# Mutations in a minibinder against glutamyl-tRNA(Gln) amidotransferase subunit E

The target was glutamyl-tRNA(Gln) amidotransferase subunit E, possibly a single domain of it: MSLKETLLQDLKEAMKEKDTIRKNTVQLVRSGILQIEKDNHVELDDDGIIDVIAKELKKRRDSLPEFEKSGRIDLIENLNKEIEVLLGYLPKQLTEDEIKKIVEETIAETGASSVKEMGKVMGAVSSKTKGRADNKVVSGYVKELLSKK

The starting design was a 91-residue minibinder: SDVDEVIDELFDAGDAMYRARNPKDAEKALKLLEELLEKAEKDPKKYRKAIGFLRELLDKAKKLDFDDEDDIDELVAIGNELFDRIDRVKQ

Structure prediction before any mutation:
């Protein structure tokens, strides 16, 4: 079953269970998929859908510190539930050690020796970590390791 | 259950509208919505909580010109509105 079909089935189940947070989160992802497909005249495969989900996850993770400062426990709980829903569609997340190892291997494979080559390295790392790593963490390691050459 | 069956039917109609991208998709979705309302009117007890908003949403959808891309976008919005109203069936 494709990820697109899984999202559709999960939305239907969330509606039946009155799981409002899951319903709204899944439908937001589906809206993003359909907008991209309309705008670009394509059909996204599972990898493209993982990119959409990862972007929605990033938005929520980036917003979380501001919500924590607000002290609105209900909003924080809802945001964390949305994060859990999105994570459920992504592959198992890489640890920082696993990310660092992949970055090191990729720098060695590409022969990159300076921050000027960061785009080359990021492109290659991105294909290996797709959906399993926060790109802020990846780019931090790439910049750090390239700066030390 | 009858409630779960009604939810499945509403969802399928809403999804057909929500996914419409061209006049052919839109016409197919409109037909699906028409058939569902026709079914609902033949069994108003089973569809009691849905029939009112089905009539409302079908009336909106029938006014659209599917050769107009803005109206296909409006059909998509009607599909999304139907999803939001499915909760009424469960109550």
């Amino acid at each position: 079953m494709s990820l697109k079909e899984t999202l559709l089935q999960d939305l239907k189940e969330a509606m039946k269970e009155k799981d409002t947070i899951r319903k709204n989160t899944v439908q937001l992802v589906r809206s993003g998929i359909l907008q991209i497909e309309k705008d670009n005249h394509v059909e996204l495969d599972d990898d493209g859908i993982i990119d959409v989900i990862a972007k929605e996850l990033k938005k929520r993770r980036d917003s979380l510190p501001e919500f924590e400062k607000s002290g609105r426990i209900d909003l924080i709980e809802n945001l964390n539930k949305e994060i859990e829903v999105l994570l459920g569609y992504l592959p198992k997340q890489l640890t920082e050690d696993e990310i660092k190892k992949i970055v090191e291997e990729t720098i060695a494979e590409t022969g990159a020796s300076s921050v000027k080559e960061m785009g080359k390295v990021m492109g290659a790392v991105s294909s290996k970590t797709k959906g399993r790593a926060d790109n802020k963490v990846v780019s931090g390691y790439v910049k750090e390791l390239l700066s030390k050459k | 259950s009858d409630v779960d069956e009604v939810i499945d039917e509403l969802f399928d109609a809403g999804d057909a509208m929500y996914r419409a991208r061209n006049p052919k998709d839109a016409e197919k979705a409109l037909k699906l919505l028409e058939e569902l309302l026709e079914k609902a009117e033949k069994d108003p007890k089973k569809y009691r909580k849905a029939i009112g908003f089905l009539r409302e949403l079908l009336d909106k959808a029938k006014k659209l010109d599917f050769d107009d891309e803005d109206d296909i976008d409006e059909l998509v919005a009607i599909g999304n509105e139907l999803f939001d109203r499915i909760d009424r069936v469960k109550q």

The site was a largely helical surface, with a hydrophobic patch of Leu8, Leu11 and Met15 bordered by Lys12, Lys16 and Arg30. The binder met it with helices 1 and 4, setting Phe11 on the patch and pairing aspartates with the target's basic residues. All structures and binding effects described here came from computation, not experiment.

1. The first candidate, Arg21→Leu with Asp84→Met, came out behind the starting design in the prediction. Arg21, in a binder loop, had formed a salt bridge with target Glu37, while Asp84 on helix 4 only grazed target Lys23. Losing the bridge may have hurt, but the candidate could not be placed reliably on the target.

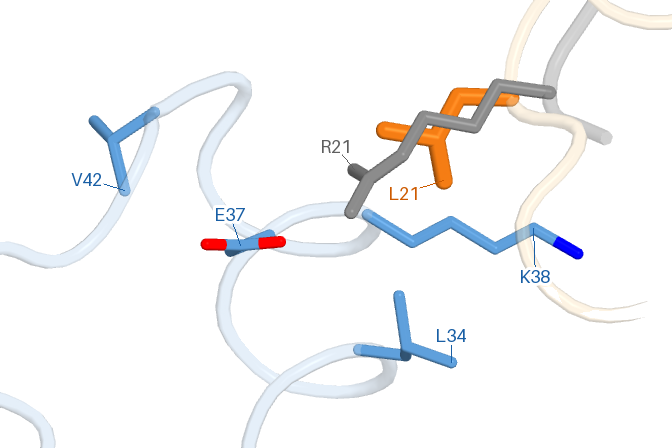
Arg21→Leu is shown with the old side chain gray, the new one orange, and target Leu34, Glu37, Lys38 and Val42 blue. Here and below, any dashes link polar atoms that lie close in one sampled model; the text counts only contacts that most of the models share.

2. Asp4→Trp with Arg21→Lys was predicted to impair binding. Asp4 on helix 1 had only brushed target Lys16, and lysine preserved the charge that had paired with target Glu37. With no dependable pose, I could not separate the effect of tryptophan's bulk from the loss of arginine's guanidinium group.

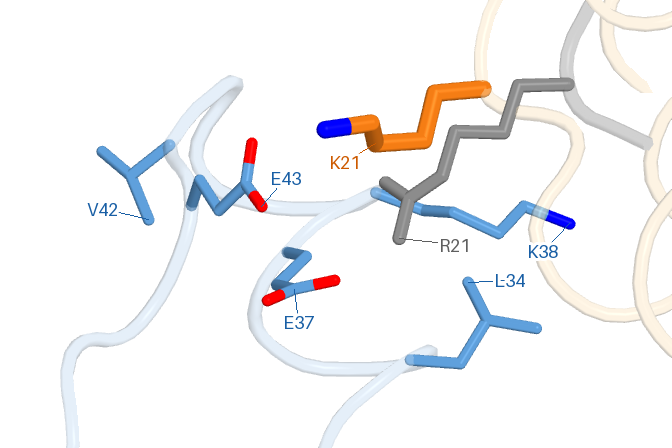
Arg21→Lys is shown near target Leu34, Glu37, Lys38 and Glu43.

3. With Asp15→Met and Arg19→Tyr on helix 1, the candidate was expected to be a much weaker binder. Asp15 had paired with target Arg30, while Arg19 lay against target Leu34, close to that same positive charge. No convincing pose emerged, but losing the salt bridge plausibly outweighed any relief of repulsion.

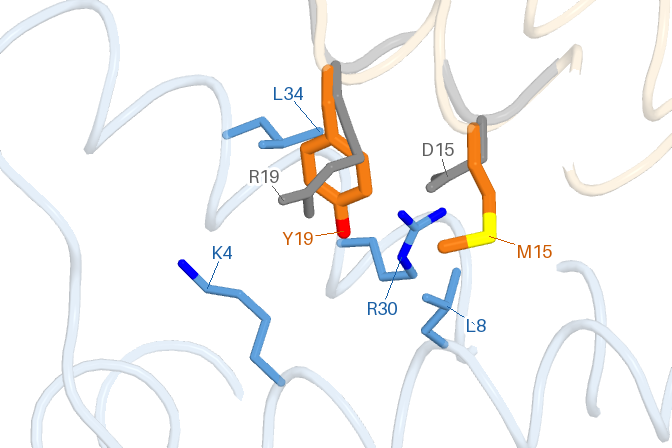
Asp15→Met and Arg19→Tyr are overlaid on the earlier pose, with target Lys4, Leu8, Arg30 and Leu34.

4. Tyr18→Glu on helix 1 and Phe83→Ile on helix 4 were together predicted to improve binding. Tyr18 had rested on target Gln27, Ser31 and Leu34, hydrogen-bonding to the serine; glutamate instead formed a salt bridge with target Arg30. Ile83 touched target Met15 and Gln27 more lightly than phenylalanine had, and binder Arg21 moved from target Glu37 to Lys38. Either mutation could have supplied the gain, and both entered the working design.

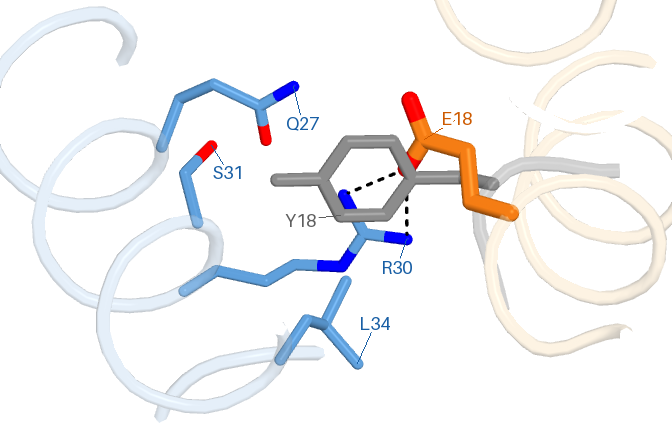
Tyr18→Glu is shown with target Gln27, Arg30, Ser31 and Leu34.

5. Ile7→Leu and Phe11→Leu, both on helix 1, came out far behind in the prediction. Phe11 had spanned target Leu8, Leu11, Lys12 and Met15, whereas leucine reached only the last two. Binder residue 7 moved from target Lys16 to Met15, and binder Asp73 lost its bridge to target Lys38. Poorer coverage of the hydrophobic patch may have contributed.

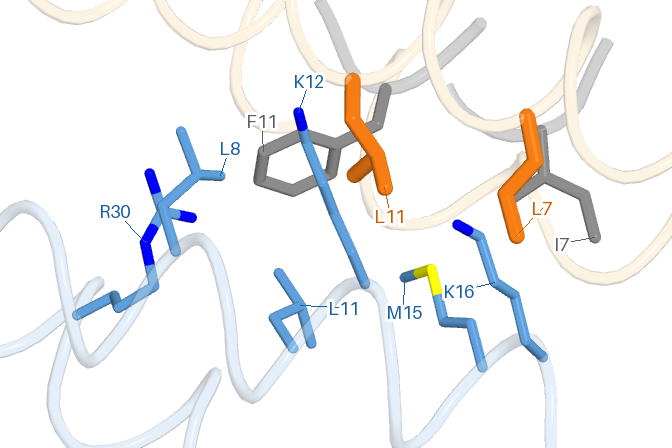
Ile7→Leu and Phe11→Leu are shown with target Leu8, Leu11, Lys12, Met15 and Lys16.

6. Arg21→Trp alone was expected to give a weaker binder. In the working design, the arginine lay against target Lys38 and hydrogen-bonded to the backbone of target Leu34. Tryptophan contacted target Glu37 and Lys38 without that bond, suggesting that added surface could not replace the polar interaction.

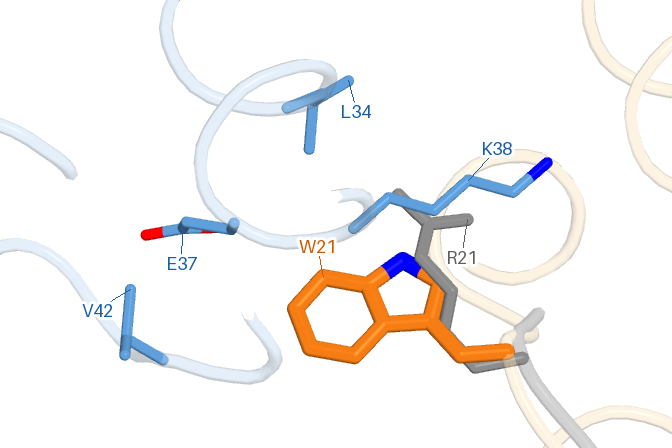
Arg21→Trp is shown beside target Leu34, Glu37, Lys38 and Val42.

7. Asp84→Asn with Asp87→Ser, on helix 4, came out ahead in the prediction. Asp84 had lacked a steady partner, but asparagine hydrogen-bonded to target Gln27. Serine gave up Asp87's salt bridge and settled against target Met15 and Lys23. The pose shifted, restoring binder Arg21's bridge to target Glu37 and breaking binder Asp15's to target Arg30. Both mutations were carried forward, their separate contributions unknown.

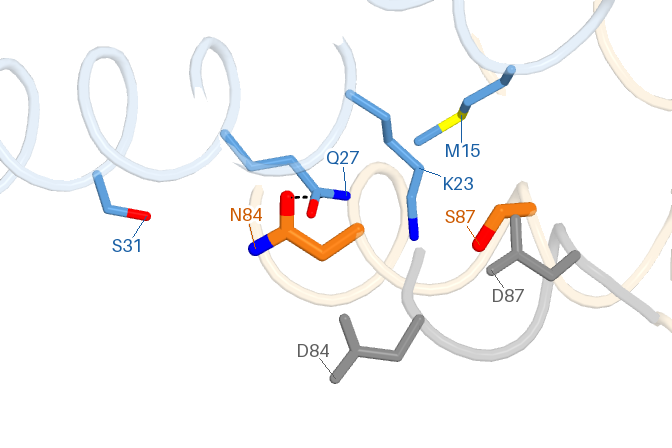
Asp84→Asn and Asp87→Ser are shown with target Met15, Lys23, Gln27 and Ser31.

8. Combining Phe11→Leu with Glu18→Phe was predicted to impair binding. This time leucine kept all four of phenylalanine's neighbors. Binder residue 18 exchanged its salt bridge for packing against target Arg30, Ser31 and Leu34, and binder Asn84 lost a hydrogen bond to target Gln27. Other salt bridges returned, so the contacts gave no simple explanation.

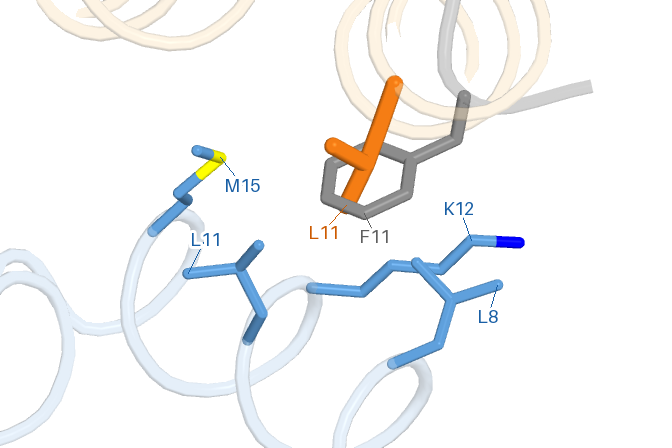
Phe11→Leu is shown among target Leu8, Leu11, Lys12 and Met15.

9. The candidate carrying Phe11→Trp and Ile83→Trp was expected to be a far weaker binder. Both original side chains had faced target Leu8, Leu11 and Met15, Ile83 only glancingly. Two indole rings may have overcrowded that patch, though there was no trustworthy pose to check.

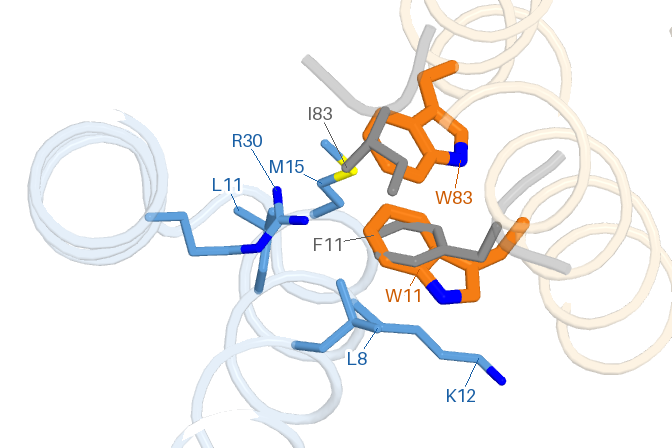
Phe11→Trp and Ile83→Trp are shown with target Leu8, Leu11, Lys12, Met15 and Arg30.

10. On its own, Glu18→Lys was predicted to impair binding severely. The glutamate had paired with target Arg30, so reversing its charge probably turned attraction into repulsion. The new binding geometry remained uncertain.

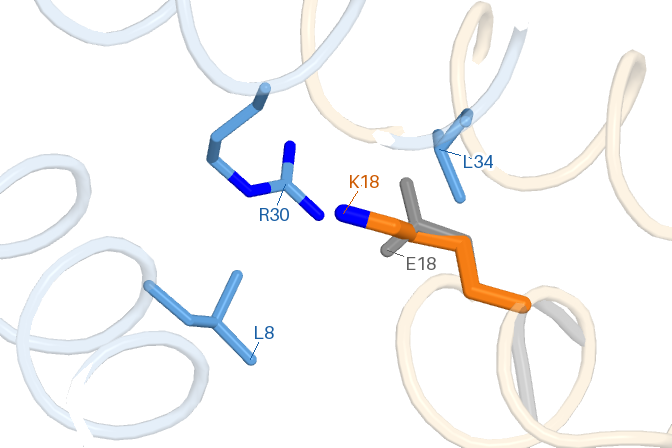
Glu18→Lys is overlaid on the earlier pose, with target Leu8, Arg30 and Leu34.

11. Ile83→Phe, a return to the starting residue, came out behind in the prediction. The ring pressed against target Leu11, Met15 and Gln27, which isoleucine had only skimmed, but the pose shifted and binder Asn84 lost a hydrogen bond to target Gln27. I inferred that the smaller side chain let helix 4 sit more favorably.

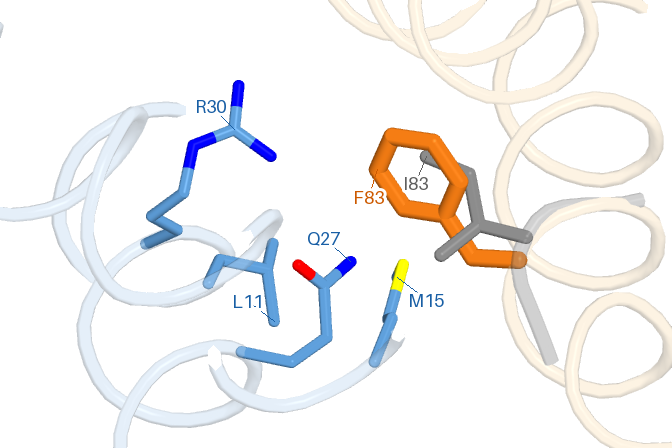
Ile83→Phe is shown with target Leu11, Met15, Gln27 and Arg30, the old binder superposed on the new pose.

12. Glu18→Lys with Ile86→Leu came out far behind in the prediction. The binder's new lysine sat near target Arg30, putting like charges where a salt bridge had been, and binder Arg21 lost its bridge to target Glu37. Leu86 on helix 4 kept isoleucine's contact with target Met15. Given candidate 10, the charge reversal was the likelier cause.

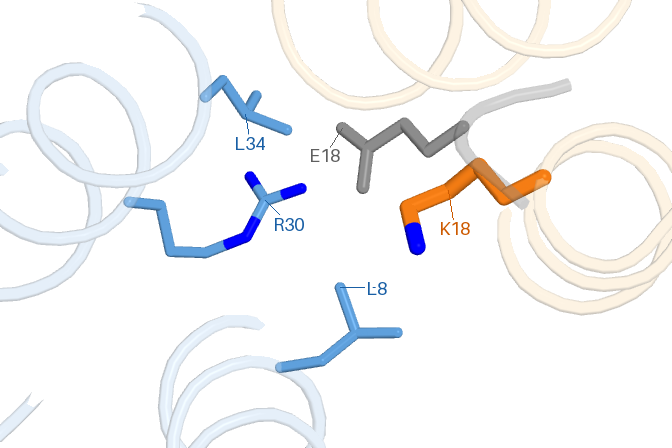
Glu18→Lys is shown beside target Leu8, Arg30 and Leu34.

13. Arg19→Tyr and Arg21→Met were expected to make a much weaker binder. In the working design, these arginines formed salt bridges with target Glu5 and Glu37, respectively. Neutral replacements could sustain neither, a plausible cost, although their own contacts could not be established.

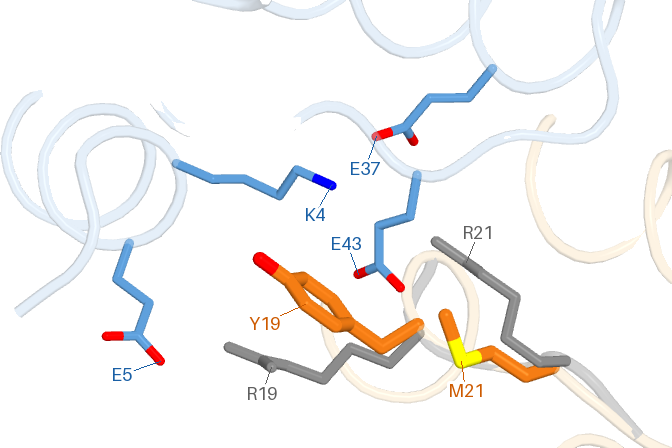
Arg19→Tyr and Arg21→Met are overlaid on the earlier pose, with target Lys4, Glu5, Glu37 and Glu43.

14. Asp4→Ile with Arg21→Asn was predicted to impair binding greatly. Binder residue 4 lay against target Lys16 both before and after. The short, neutral Asn21, however, lost the bridge to target Glu37 and scarcely reached target Glu43, making the loop mutation the more obvious suspect.

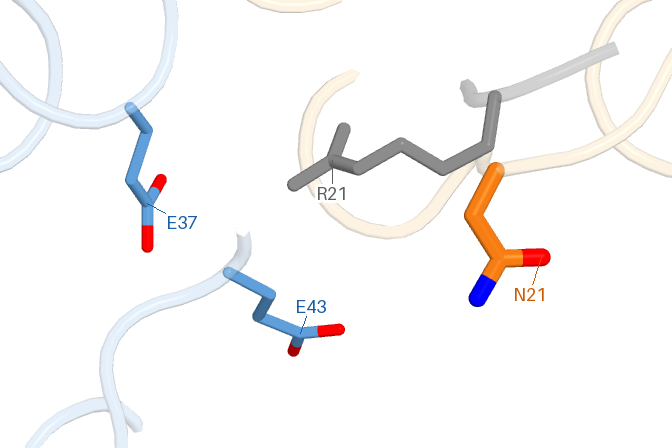
Arg21→Asn is shown with target Glu37 and Glu43.

15. With Glu18→Asn alone, the candidate was expected to be a stronger binder, and it became the working design. Asparagine replaced the salt bridge to target Arg30 with a hydrogen bond and leaned on target Leu34. In the shifted pose, binder Phe11 and Asp15 both engaged that arginine, and binder Asp12 regained target Lys12. A compact amide may have allowed these neighbors a better fit.

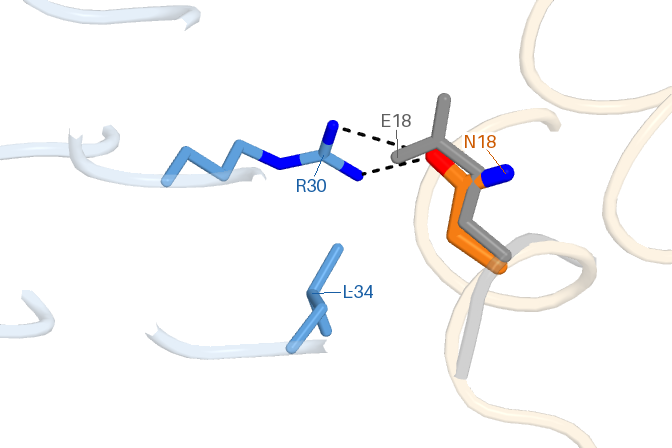
Glu18→Asn is shown with target Arg30 and Leu34, the old binder superposed on the new pose.

16. Asp12→Glu with Ile83→Phe came out behind in the prediction. The longer acid on helix 1 lost its bridge to target Lys12, which binder Asp8 took over. Phe83 made fuller contact with target Met15 and Gln27, while binder Phe11 and Asn18 lost their packing against target Arg30 and Leu34, respectively. This echoed candidate 11, though either mutation could have contributed.

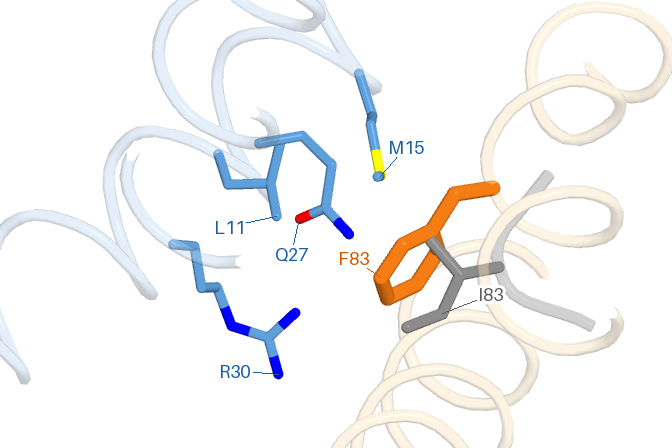
Ile83→Phe is shown near target Leu11, Met15, Gln27 and Arg30.

17. Phe11→Asp with Asp73→Tyr was predicted to impair binding sharply. The first replaced the ring covering the target's hydrophobic patch with a small charged group, and the second removed helix 4's salt bridge to target Lys38. Either could have been costly, and no reliable pose was available to distinguish them.

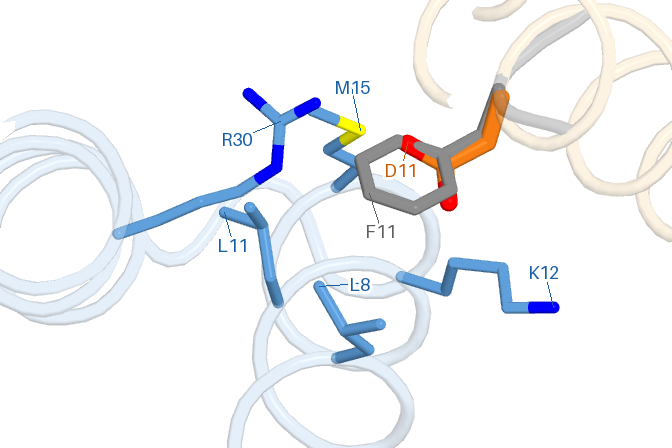
Phe11→Asp is overlaid on the earlier pose, with target Leu8, Leu11, Lys12, Met15 and Arg30.

The best design overall was candidate 15, which differed from the start by Tyr18→Asn, Phe83→Ile, Asp84→Asn and Asp87→Ser. It came out far ahead of the start in the prediction, with a confidently modelled interface.

Its sequence was: SDVDEVIDELFDAGDAMNRARNPKDAEKALKLLEELLEKAEKDPKKYRKAIGFLRELLDKAKKLDFDDEDDIDELVAIGNELINRISRVKQ

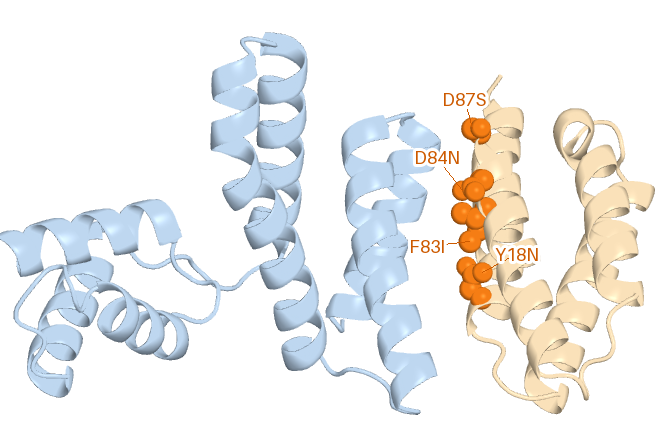
The final complex is shown with the target pale blue, the binder pale orange, and side chains differing from the start as orange spheres.

Taken together, the predictions favored a hydrophobic center surrounded by well-matched polar groups. Binder Phe11 covered target Leu8, Leu11 and Met15, with binder Ile86 also on that methionine. Binder Asp8, Asp12, Asp15 and Asp73 paired with target Lys16, Lys12, Arg30 and Lys38, respectively, and binder Ile7 and Lys90 lay against target Lys16.

At binder position 18, facing target Arg30, the predictions preferred a small, neutral hydrogen-bonding residue, with asparagine ahead of glutamate and lysine strongly disfavored. On helix 4 they favored isoleucine over phenylalanine at 83, and Asn84 with Ser87 over two aspartates. Every candidate that replaced binder Phe11, Arg19 or Arg21 fell behind, although only Arg21→Trp was tested alone. The predictions thus argued for keeping those three residues and avoiding positive charge at 18 and aromatic bulk at 83.